# Shaping a minibinder against a bacterial DUF488 protein

A tryptophan marked the binding site on this bacterial DUF488 domain-containing protein, its broad ring meeting side chains from the second and fourth helices of an 85-residue minibinder.

Target sequence: MKTSYYFSNRIREHGLNLVAVSNSYPRHLPWLKEARQYRKLCPGWSLVKGYKKHNISWPNYLEIYHEDILDKLDPETVYSDLGDNAIILCWEKPGKLCHRRLIADWLYDHLRIRVNEL

Starting binder: NPLANLIELIELLRSKGKEDHAQEILNFGKYNLGFVSIEEIEKAVGKSDEETDQIAYDAALFLKNYFPPDELDPEILAAIEKVLQ

All structures and effects on binding described here came from a predictive model, and none was measured in a laboratory.

## The surfaces around target Trp91 and Trp45

The first variant combined E24Q, Y31H, L61R and F62E, and the model found it far less likely to bind, with no reliable placement on the target. Binder Leu61 had rested on target Trp91, while Phe62 had nestled among target Phe7, Pro26, His28, Leu29 and Trp91. Charges probably suited this largely nonpolar patch poorly, though no mutation was tested alone.

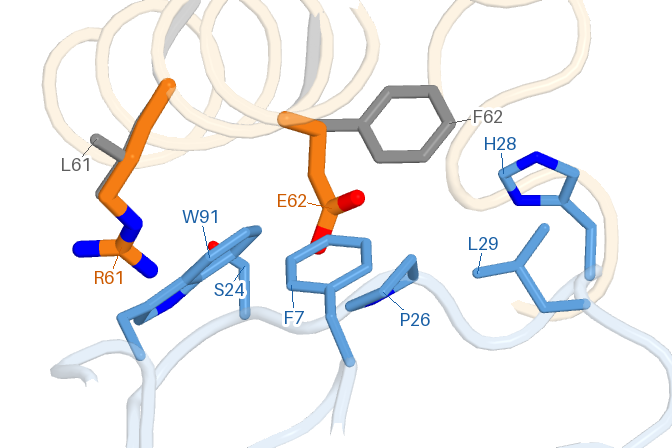
F62E and L61R overlaid on the earlier pose, with old side chains gray, new ones orange, and target residues including Phe7, Pro26 and Trp91 blue. Here and below, any dashes link polar atoms that lie close in one sampled model; a bond that most other predictions lack is treated as absent in the text.

E40D, Q54M, I55V and Q85N together made binding more likely, by the model. Binder Met54 gave up glutamine's hydrogen bond to target Asn23, but stayed against Asn23 and Trp45 and reached Val48. The other mutated positions gained no contacts. Added nonpolar contact may have offset the lost bond, but the source of the gain was unclear. This became the best design so far.

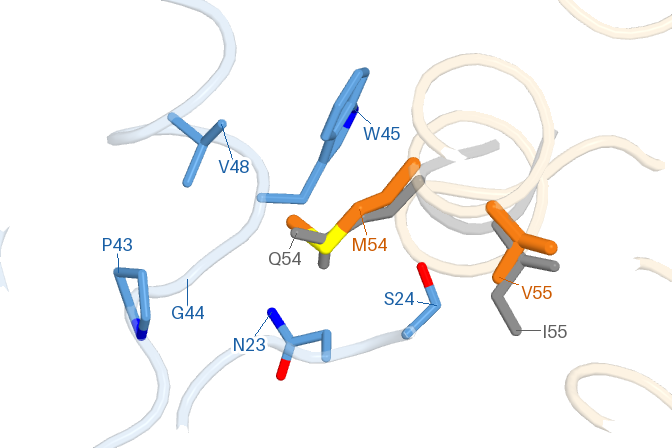
Q54M and I55V beside target Asn23, Ser24, Trp45 and Val48.

Adding E24Q and Y31M left the predicted likelihood of binding about the same, and neither was kept. Binder Gln24 hydrogen-bonded to target His28 as glutamate had, and Met31 took over tyrosine's place against target Arg27 and His28. These contacts apparently required neither a charge nor a ring.

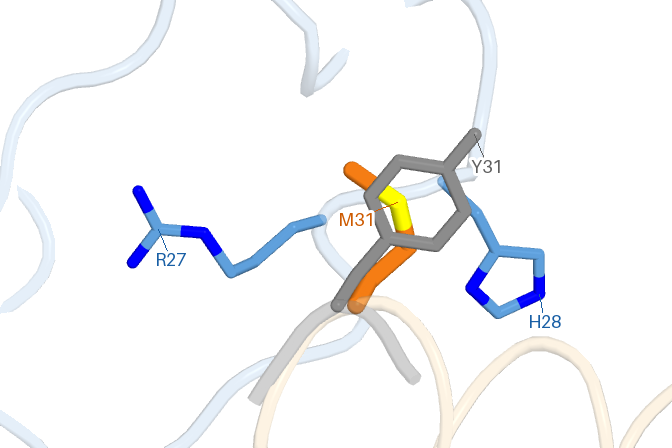
Y31M beside target Arg27 and His28.

## The target loop from Asn23 to Leu29 and its surroundings

With N32S and M54Y, the design was much less likely to bind in the model, which gave no trustworthy complex. Binder Asn32 had hydrogen-bonded to target Arg27 and the backbone of Tyr25. Serine may have been too short to do so, and a rigid tyrosine may have crowded target Asn23 and Trp45.

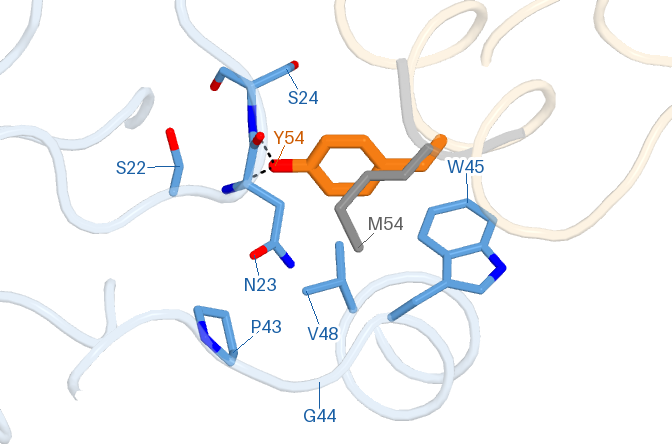
M54Y near target Asn23, Trp45 and Val48.

F28V, N32Q, D58F and F62W also made predicted binding far less likely, leaving the binder's position uncertain. Binder Phe28 had covered target Ser24, Tyr25, Pro26 and Trp91, a wide span for valine. Phenylalanine's side chain could not replace the hydrogen bond from binder Asp58 to target Ser24, and tryptophan may have overfilled the space at position 62.

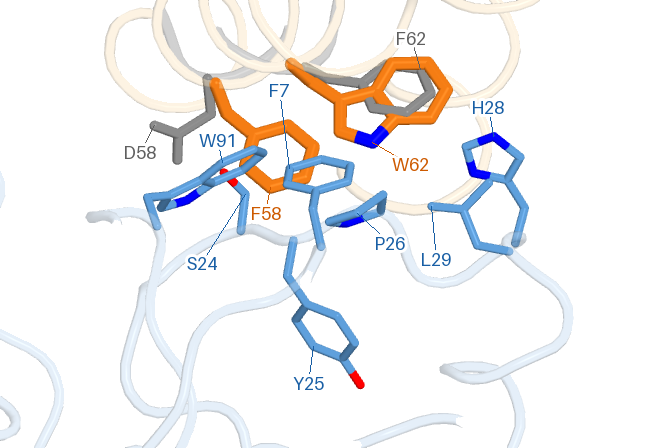
F62W and D58F overlaid on the earlier pose, near target Phe7, Ser24 and Trp91.

Next came Y31N, N32Q, E50Q and L61H, a variant the model judged far less likely to bind and could not place with confidence. Binder Glu50 had hydrogen-bonded to target Ser46. Altering it, lengthening binder Asn32, or putting polar groups where Tyr31 and Leu61 had supplied packing surface could each have contributed.

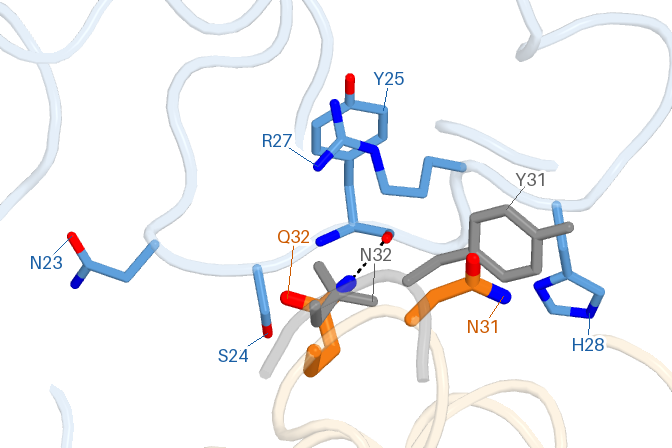
N32Q and Y31N beside target Ser24, Tyr25, Arg27 and His28.

The combination of N32S, E50V, F62Y and Y66W sharply lowered the modelled chance of binding, and no dependable arrangement emerged. Valine lacked the hydrogen-bonding side chain of binder Glu50. Binder Phe62 and Tyr66 had shared target Phe7 and Leu29, where an extra hydroxyl and a larger ring may have fitted badly.

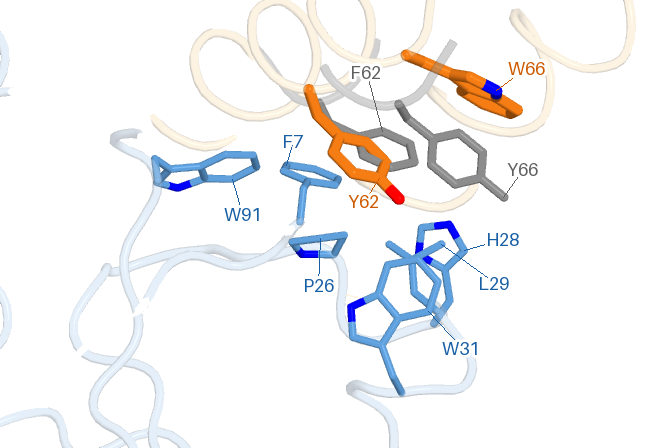
F62Y and Y66W overlaid on the earlier pose, near target Phe7, Leu29 and Trp91.

A variant carrying N27D, I41L, M54K and L61Y was predicted to be much less likely to bind, again without a credible complex. Lysine brought a charge to where binder Met54 had touched target Trp45 and Val48, and tyrosine added bulk beside target Trp91. Either might have disturbed the fit, as might the new aspartate near target His28.

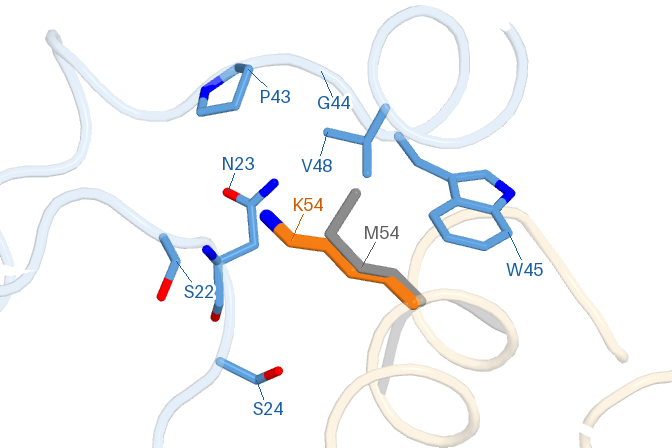
M54K overlaid on the earlier pose, near target Asn23, Trp45 and Val48.

F28I and D58K left the design far less likely to bind, according to the model, and its placement unresolved. The pair removed a flat ring and reversed a charge, both next to target Ser24 and Trp91. This suggested that at least one of binder Phe28 and Asp58 mattered greatly.

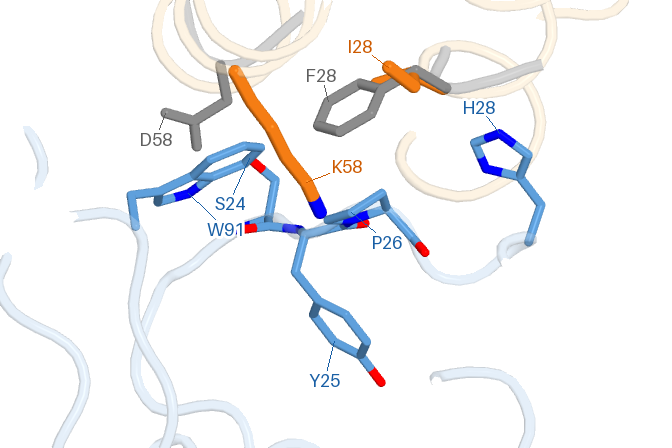
D58K and F28I overlaid on the earlier pose, near target Ser24, Pro26 and Trp91.

## The target helix from Trp45 to Lys53

After P2Q, D40E, Y57F and N85Q, the model considered binding less likely. Binder Phe57 kept tyrosine's contacts with target Trp45 and Lys52, and Gln2 only grazed the target. Binder residue 85 lost its backbone hydrogen bond to target Lys53, but glutamine had made that bond in the starting design, so the contacts offered no clean explanation.

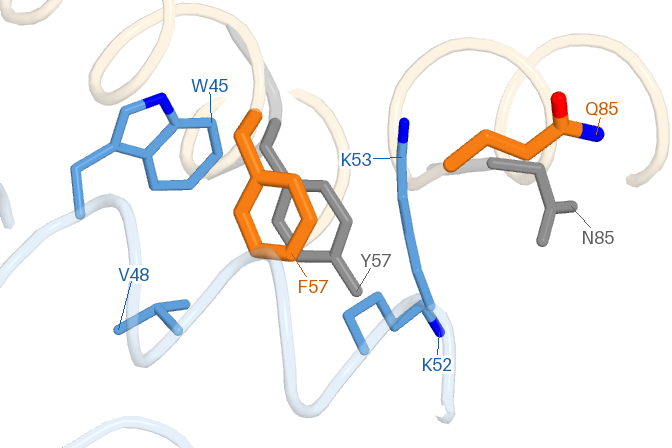
Y57F and N85Q beside target Trp45, Lys52 and Lys53.

P2I, E19T, D53E and L72F produced a variant more likely to bind, by the model. Binder Asp53 had leaned on target Trp45, whereas glutamate, one carbon longer, formed a salt bridge with target Lys49. That reach plausibly helped, although the other mutations, which made no lasting target contact, could have acted through the binder's fold. All four entered the best design so far.

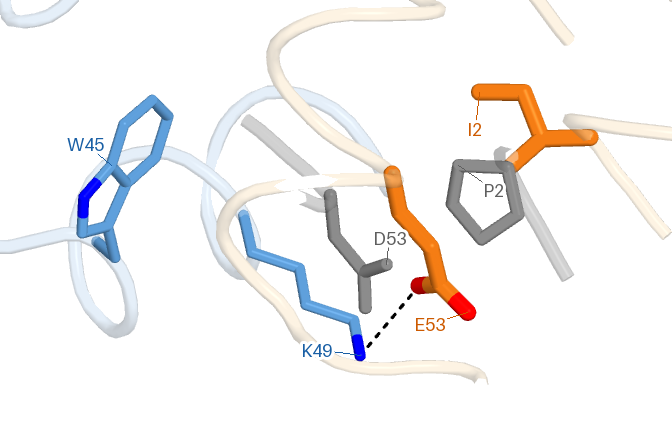
D53E and P2I with target Trp45 and Lys49.

## The patch around target Phe7 and Pro26

V55I with F62T made the design less likely to bind in the prediction. Binder Ile55 gained contact with target Trp45, but Thr62 touched only target Phe7 and Trp91, giving up Pro26, His28 and Leu29. Binder Tyr66 also lost target Phe7, and binder Asn32 its bond to target Arg27. Small, polar threonine probably left the patch underfilled.

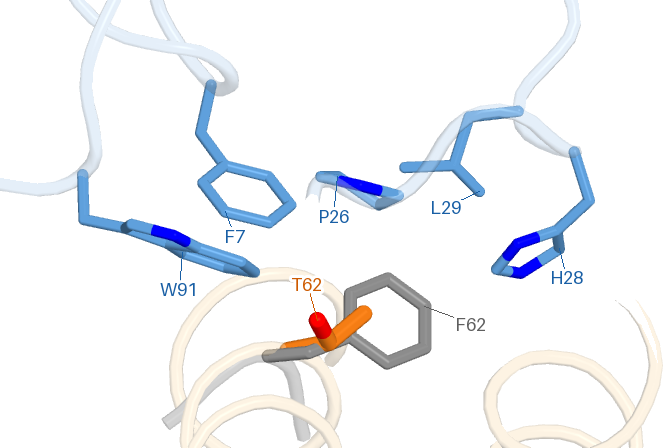
F62T among target Phe7, Pro26, His28, Leu29 and Trp91.

For Y31L, N32Q, E51D and F62L, the computed likelihood of binding fell steeply. Binder Leu62 missed target Pro26 and Leu29, both of which phenylalanine had reached, hinting that nonpolar character alone was insufficient. Binder Gln32 held the backbone of target Tyr25 but lost Arg27, which instead formed a backbone hydrogen bond with binder Leu31. Binder Glu50 also lost its bond to target Ser46.

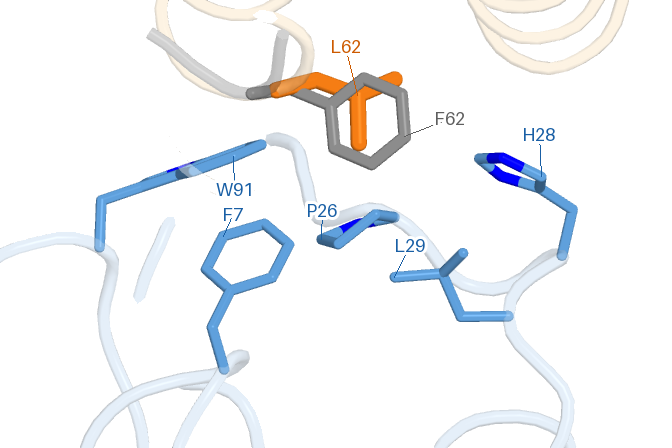
F62L with target Phe7, Pro26, His28, Leu29 and Trp91.

N27H, Y57E, N65W and Y66I gave a variant that the model rated far less likely to bind and could not position reliably. Binder Asn65 and Tyr66 had both touched target Phe7, so enlarging one and shrinking the other may have spoiled their fit. The ring of binder Tyr57, previously against target Lys52, was gone too.

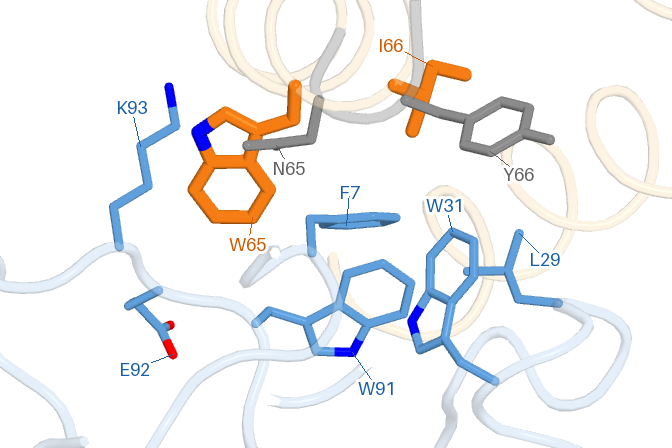
N65W and Y66I near target Phe7, Leu29, Trp91 and Lys93.

With F28L, E51W, V55L and N65L, predicted binding became less likely. Binder Leu28 retained target Pro26 and Trp91 but lost Ser24 and Tyr25. Meanwhile, binder Trp51 reached target Asn23, and binder Leu65 added target Trp91 and Lys93. These additions apparently did not make up for the losses, which included the bond from binder Glu50 to target Ser46.

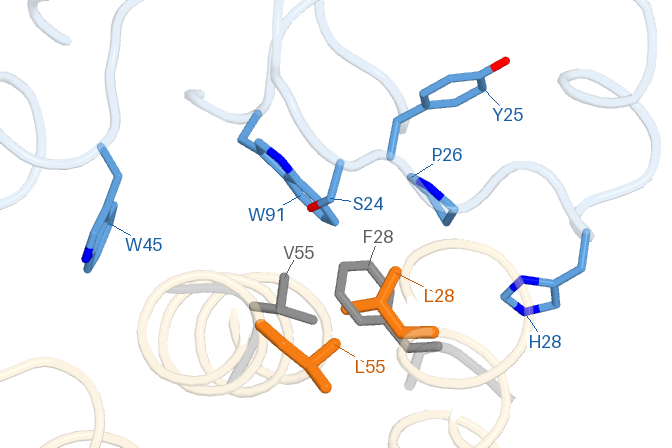
F28L and V55L near target Ser24, Tyr25, Pro26 and Trp91.

## The polar side chains of target Asn23 and His28

E24A and M54Q made binding more likely by the model, and both were kept. Binder Gln54 recovered its original hydrogen bond to target Asn23 while staying against Trp45, and binder Glu53 gained a hydrogen bond to that tryptophan. Binder Ala24 gave up glutamate's bond to target His28. Since the opposite mutation, Q54M, had also accompanied a gain, the preference at position 54 may have depended on its neighbours, or the accompanying mutations may have been responsible.

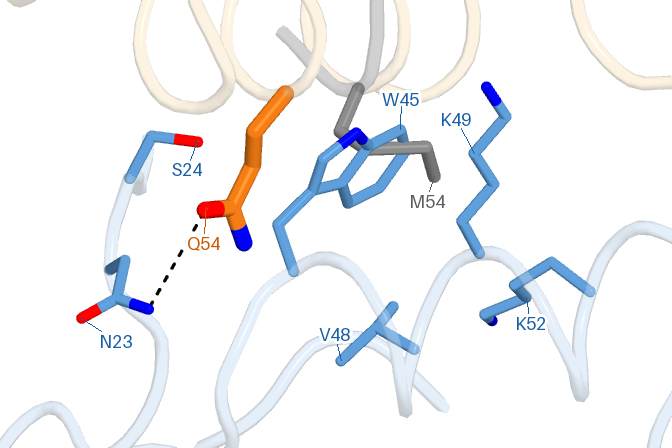
M54Q beside target Asn23, Trp45 and Val48.

## What this target wanted from a binder

That variant was the best overall, and far more likely to bind than the starting design, by the model. It carried P2I, E19T, E24A, E40D, D53E, I55V, L72F and Q85N.

Final binder: NILANLIELIELLRSKGKTDHAQAILNFGKYNLGFVSIEDIEKAVGKSDEETEQVAYDAALFLKNYFPPDEFDPEILAAIEKVLN

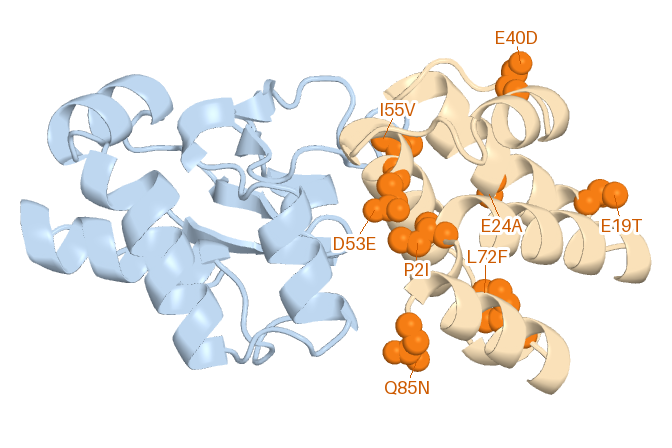
The final complex, with the target pale blue, the binder pale orange, and side chains that differed from the start as orange spheres.

The predictions favored phenylalanines at binder positions 28 and 62, both against target Pro26 and Trp91, with binder Leu61, Asn65 and Tyr66 extending the cover over target Trp91, Phe7 and Leu29. They also favored short polar side chains, binder Asn32 and Asp58, bonded to the backbone of target Tyr25 and to Ser24. Around target Trp45, the preferred binder had Glu53 reaching target Lys49, Gln54 bonding to target Asn23, and Tyr57 lying against target Lys52. The hydrogen bond from binder position 24 appeared dispensable, and position 31 accepted methionine.

The predictions argued against replacing either phenylalanine, changing binder Asn32 or Asp58, putting polar or charged groups at position 61, and placing lysine or tyrosine at 54. Because these mutations always came with others, each caution remained an inference.